The target is a bacterial GIY-YIG nuclease family protein.

Target sequence: MKITWKRCFTYKDACDYTGVIYLHEWDEKPFYWGKAHNSFFGGHQRKHNTNKMSGRYNSGYSHWIEGCLRHGASLYIGELDTEALNSINEVENYLMSTYASEMNKKKSIFKELNLLHEGEIPKSIIRYIN

Starting nanobody, numbered sequentially along the chain: QVQLVESGGGLVQPGGSLRLSCAASGSIANTISMGWYRQAPGKQRELVAHITKNGGEYYADSVKGRFTISRDNAKNTVYLQMNSLKPEDTAVYYCNERSGRRTDDSGSILVKFNSWGQGTQVTVSS

In silico complex, binder last:
């Protein structure tokens, strides 16, 4: 399974992504892991011409997200290959269990995964690799 | 590549205790996580508990409150303390690790499980 990471500097950088993992990061540590599987990261369902739910962060959150980014947060989007996308719930649970965040609830069960990380890999992952 | 050897299994009565050990052939200080898994006959291997590099602990709901995972980096050993054992805890117990390495030229990182060992048998019966 493969994840290709992009660091986002604005809400707009992220808003049109779907079928992705996302990470809010502070101080090179995971703050919150999430996914946008049957939705977009942001924007309105109508903008994307789809029956999917509204985005995880509708446009009303853009000030909040960009306020956080200006005050030391980082935002990452992880694009998934086909195999990883078909197992996105397991991928999210794996990441949350392996790289414990401040705001996610602990998970008691997750699938064993081998992950290839590419692109702009989050510091939260890099700090565990020598 | 770290080699892992499980030990400490045996036959115990219900309500009893066992302590499993996972001895590593090298340093485990920089492994992403270490975990205990079990496989009962005819079932899939399941995660029992794991401990992350930063000390985060996770337990399967079926063992929470009864089992404790711990790590001794100086001894390169991970432990599973199993208390209040039940017949449904009967299985072969395996340890494993997640490790990361850089793949050559690109700065990509592969995170994978190590190879599975033979495990240690735990049997809980009267």

All structures and binding effects here are computed predictions that only experiments could confirm.

## Variant 1: positions 108, 110 and 111

Three substitutions alter the binder's CDR3: serine 108 to proline, leucine 110 to phenylalanine and valine 111 to glycine. Ser108 grazes target residues 116–118 and Ile121, Leu110 rests against target Leu116, and Val111 makes a backbone hydrogen bond with target Leu115.

Predicted binding is weaker, with no reliable pose, so the starting design remains the current lead. Proline and glycine may both disturb this segment's pairing with the target strand.

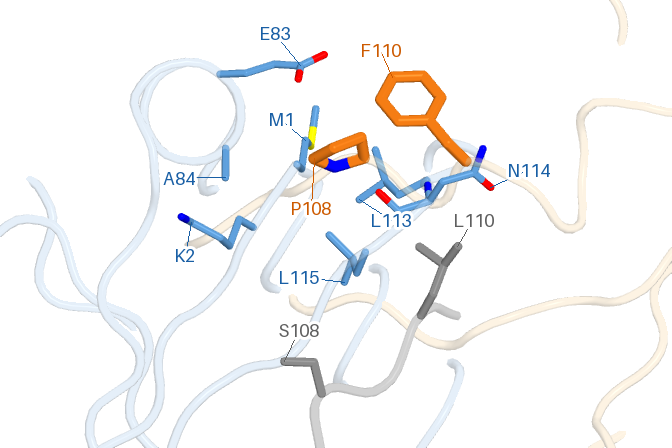
Serine 108 to proline and leucine 110 to phenylalanine, overlaid near target Leu113, Asn114 and Leu115, with old side chains gray, new ones orange and target residues blue. In every panel, a dashed line is a polar contact in that particular model; the discussion ignores those that don't recur across predictions.

## Variant 2: positions 54, 110 and 113

This variant changes asparagine 54 to valine, leucine 110 to aspartate and phenylalanine 113 to tyrosine. In CDR2, Asn54 touches and hydrogen-bonds to target Tyr128. Leu110 contacts target Leu116, while Phe113 lies against target Glu112 and bonds through its backbone to target Asn114.

The modelled interface deteriorates and the docking becomes uncertain. Valine cannot make asparagine's side-chain hydrogen bond, but any of the three could be responsible.

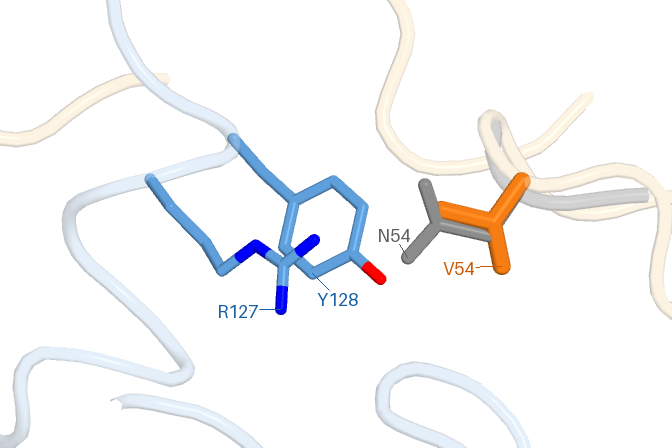
Asparagine 54 to valine, overlaid beside target Arg127 and Tyr128.

## Variant 3: position 58

The only substitution is tyrosine 58 to asparagine. This CDR2 tyrosine leans on target Ser97 and Lys106 and hydrogen-bonds to the backbone of target Met96 and Ser97.

Predicted binding weakens, and no dependable pose emerges. Asparagine is probably too short to replace both the ring's packing and the hydroxyl's reach.

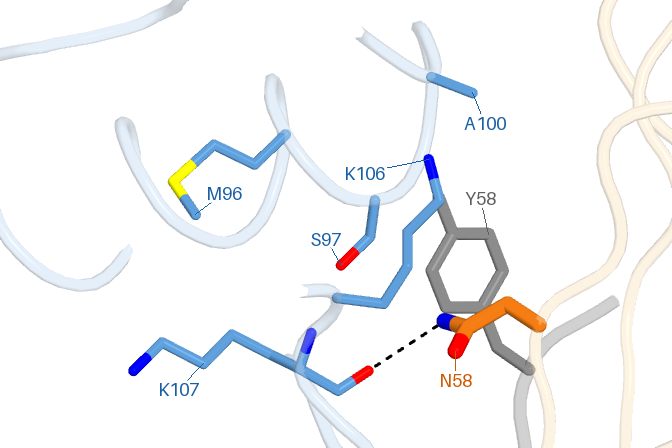
Tyrosine 58 to asparagine, with target Met96, Ser97 and Lys106.

## Variant 4: position 111

Changing valine 111 to proline tests the residue whose backbone pairs with target Leu115.

The modelled interface deteriorates, leaving the binder's placement unresolved. Proline has no amide hydrogen and restricts the backbone, which likely makes it a poor partner for a β-strand.

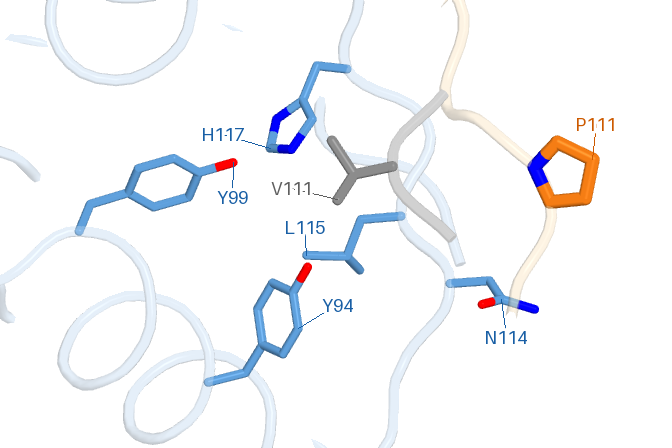
Valine 111 to proline, overlaid near target Asn114, Leu115 and His117.

## Variant 5: positions 32, 54 and 111

Isoleucine 32 to phenylalanine and asparagine 54 to phenylalanine accompany valine 111 to proline. Ile32, in CDR1, nestles against target Tyr128 and Ile129. Asn54 also meets Tyr128, and Val111 pairs with target Leu115.

Predicted binding is weaker and the pose uncertain. The proline is unfavorable by itself, so little can be concluded about the two rings.

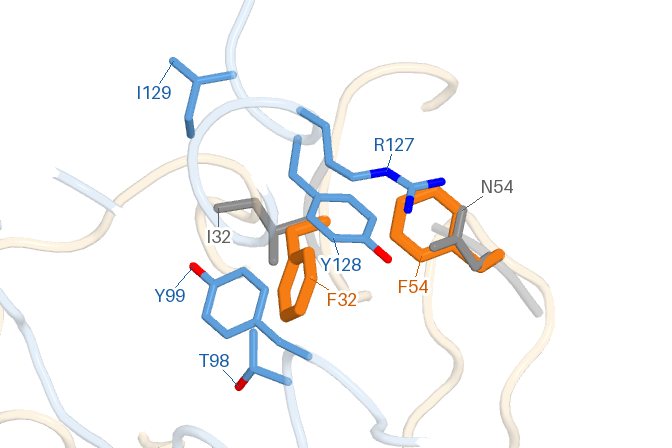
Isoleucine 32 and asparagine 54, each to phenylalanine, overlaid near target Tyr128 and Ile129.

## Variant 6: position 108

Here serine 108 to valine alters a residue that only brushes target Leu116, His117, Glu118 and Ile121.

The modelled interface deteriorates, with no trustworthy docking. Such light contacts do not explain the loss, though a small polar residue may help shape the loop.

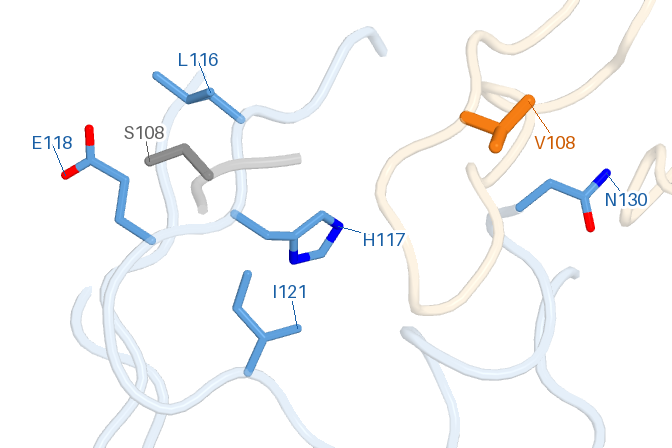
Serine 108 to valine, overlaid beside target Leu116, His117, Glu118 and Ile121.

## Variant 7: positions 53, 54 and 113

The substitutions are lysine 53 to tryptophan, asparagine 54 to tryptophan and phenylalanine 113 to glutamine. Lys53 and Asn54 both contact target Tyr128, and Phe113 sits by target Glu112 and Asn114.

The result is weaker predicted binding without a settled pose. Adjacent tryptophans may crowd Tyr128, or losing the ring at 113 may cost packing.

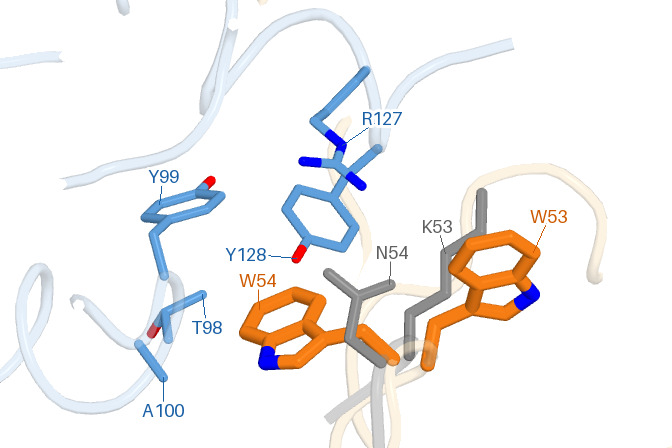
Lysine 53 and asparagine 54, each to tryptophan, overlaid near target Arg127 and Tyr128.

## Variant 8: position 32

With isoleucine 32 to arginine, a charged side chain replaces one that rests on target Tyr128 and Ile129.

The modelled interface deteriorates, and the binder cannot be placed reliably. A long, charged residue probably fits this largely nonpolar contact less well than compact isoleucine.

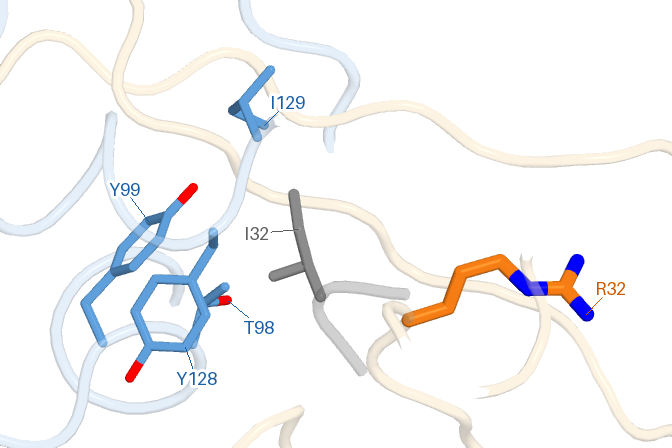
Isoleucine 32 to arginine, overlaid near target Tyr128 and Ile129.

## Variant 9: positions 59, 110 and 111

This variant combines tyrosine 59 to arginine, leucine 110 to tyrosine and valine 111 to isoleucine. Tyr59, in CDR2, skims target Ser108, while Leu110 and Val111 meet target Leu116 and Leu115, respectively.

Predicted binding is weaker, and the pose is in doubt. Isoleucine can still form backbone hydrogen bonds, so added bulk or the new charge may be at fault. The starting design is still the current lead.

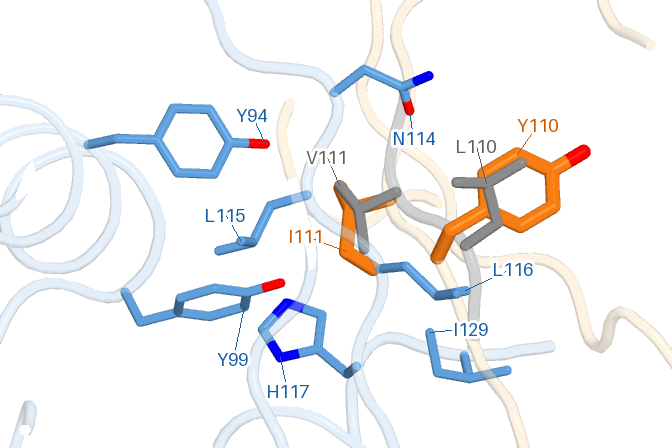
Valine 111 to isoleucine and leucine 110 to tyrosine, with target Leu115, Leu116 and His117.

## Variant 10: position 29

In CDR1, alanine 29 to phenylalanine enlarges a residue that has no consistent contact with the target.

The modelled interface improves greatly, and this variant becomes the current lead. Phe29 lies against the target's terminal Asn130 and hydrogen-bonds to it through its own backbone. Elsewhere, binder Lys53 gains a hydrogen bond to the backbone of target Tyr128, binder Arg102 meets target Ile129, and binder Ile109 packs against target His117. The ring apparently reaches surface that alanine cannot, which may steady neighboring contacts.

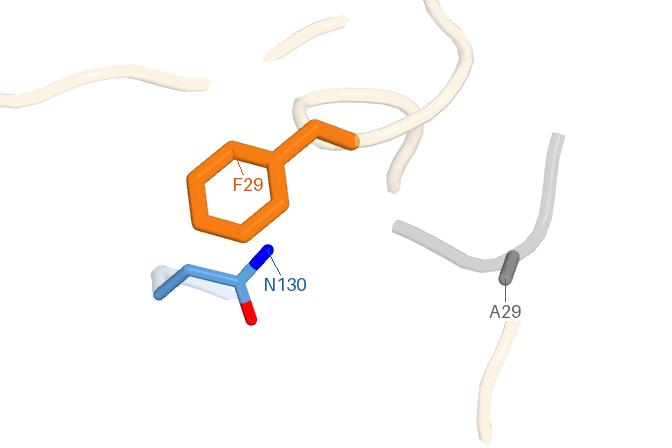
Alanine 29 to phenylalanine, overlaid beside target Asn130.

## Variant 11: position 102

The substitution arginine 102 to leucine affects a CDR3 side chain resting on target Ile129.

Predicted binding is much weaker. Leu102 scarcely reaches Ile129, suggesting that hydrophobicity is little help here without sufficient length.

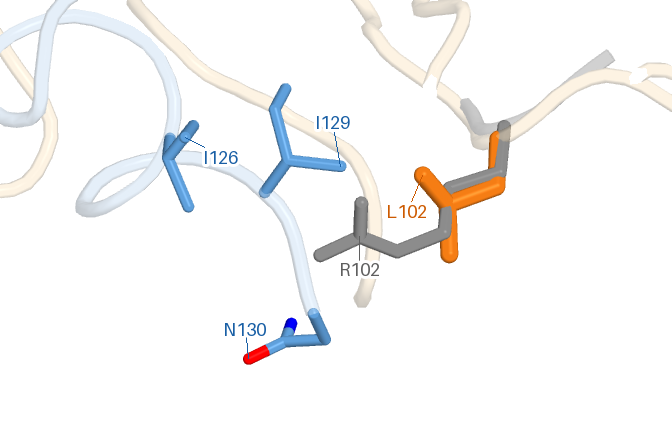
Arginine 102 to leucine, with target Ile126, Ile129 and Asn130.

## Variant 12: positions 58, 110 and 114

The binder receives tyrosine 58 to phenylalanine, leucine 110 to phenylalanine and asparagine 114 to tyrosine. In the current lead, Tyr58 contacts target Lys106 and Lys107 and hydrogen-bonds to the latter's backbone. Leu110 touches target Leu116, and the binder's Asn114, in CDR3, has no lasting contact.

The modelled interface deteriorates sharply, with no credible pose. Removing the Tyr58 hydroxyl is a plausible cause, but the two added rings may also contribute.

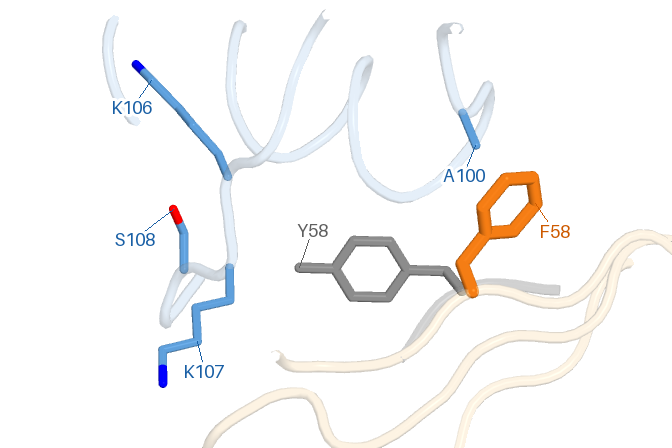
Tyrosine 58 to phenylalanine, overlaid near target Lys106, Lys107 and Ser108.

## Variant 13: position 103

In CDR3, threonine 103 to phenylalanine replaces a residue in glancing contact with target Leu116.

Predicted binding becomes far weaker and the docking unreliable. The faint original contact offers no explanation, although a bulky ring might distort the loop.

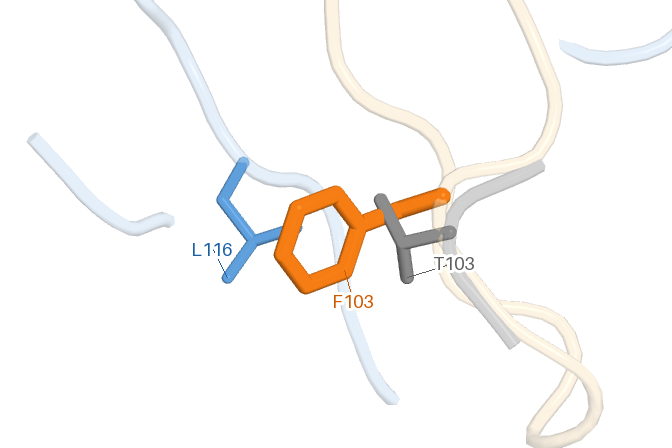
Threonine 103 to phenylalanine, with target Leu116.

## Variant 14: positions 102, 107 and 110

Arginine 102 to tryptophan, glycine 107 to asparagine and leucine 110 to glutamate all fall in CDR3. Arg102 contacts target Ile129, Gly107 grazes target Ile121, and Leu110 lies on target Leu116.

Predicted binding is stronger, and all three substitutions join Phe29 in the current lead. Trp102 covers both target Ile126 and Ile129. Asn107 lightly touches target residues 117–119 and Ile121, and Glu110 only brushes target Leu115 and Leu116. Binder Ile32 picks up packing against target Ile129, while binder Tyr58 and Arg98 gain hydrogen bonds to the backbones of target Ser108 and Leu113, respectively.

The broad indole may supply the reach that leucine lacks at 102, but no substitution is tested alone, so none can take the credit.

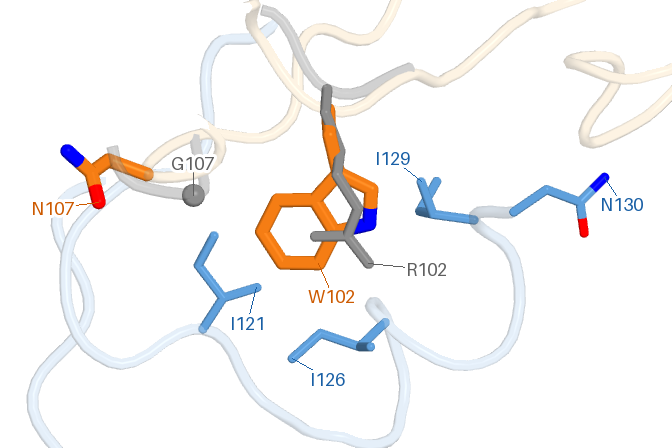
Arginine 102 to tryptophan and glycine 107 to asparagine, with target Ile121, Ile126 and Ile129.

## Variant 15: positions 32, 53 and 113

The substitutions are isoleucine 32 to valine, lysine 53 to serine and phenylalanine 113 to aspartate. Ile32 contacts target Tyr128 and Ile129. Lys53 lies along target Tyr128, hydrogen-bonding to its backbone and to target Asn130. Phe113 meets target Glu112 and Asn114.

The modelled interface deteriorates markedly, with no well-defined pose. All three side chains shrink, probably costing contacts, and aspartate may also repel Glu112.

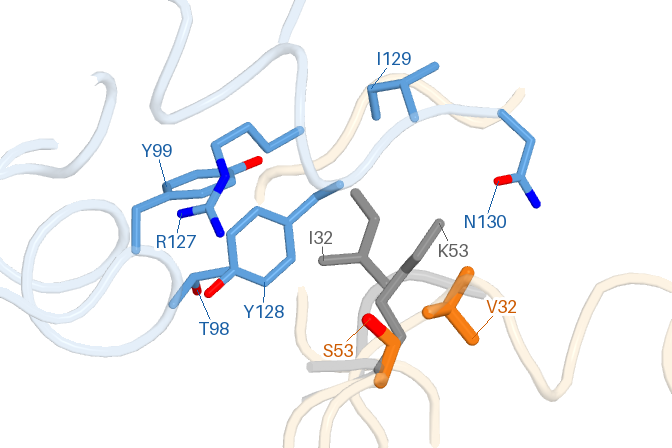
Isoleucine 32 to valine and lysine 53 to serine, overlaid near target Tyr128, Ile129 and Asn130.

## What the predictions favor

The best design is variant 14, carrying Phe29, Trp102, Asn107 and Glu110. Its interface is confidently modelled, and its predicted binding is much stronger than the starting design's.

Final sequence: QVQLVESGGGLVQPGGSLRLSCAASGSIFNTISMGWYRQAPGKQRELVAHITKNGGEYYADSVKGRFTISRDNAKNTVYLQMNSLKPEDTAVYYCNERSGRWTDDSNSIEVKFNSWGQGTQVTVSS

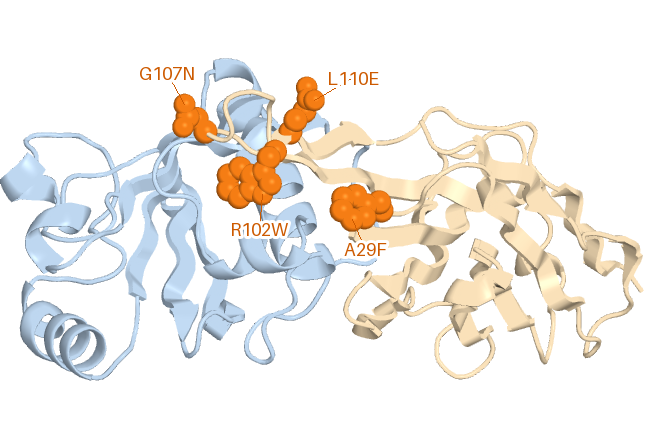
The final complex, with the target pale blue, the binder pale orange and side chains that differ from the start as orange spheres.

The predictions favor a binder that covers the target's C-terminal residues 126–130. An aromatic ring at binder position 29 has the clearest support, alongside a long or broad side chain at 102, isoleucine at 32 and the hydrogen-bonding Lys53.

Binder Ile109, Val111 and Phe113 make backbone hydrogen bonds to target His117, Leu115 and Asn114, so this segment appears to need strand-compatible residues. Position 110 can accept glutamate, at least in combination. Binder Tyr58 offers both a ring and a hydroxyl to target residues 106–108, while binder framework residues Tyr37 and Leu47 cover target Phe110 and binder Trp116 meets target Glu112.

The single substitutions argue against proline at 111, arginine at 32, and shorter side chains such as asparagine at 58 or leucine at 102. Valine at 108 and phenylalanine at 103 also weaken predicted binding, so a lightly touching position is not necessarily free to take a larger hydrophobic residue.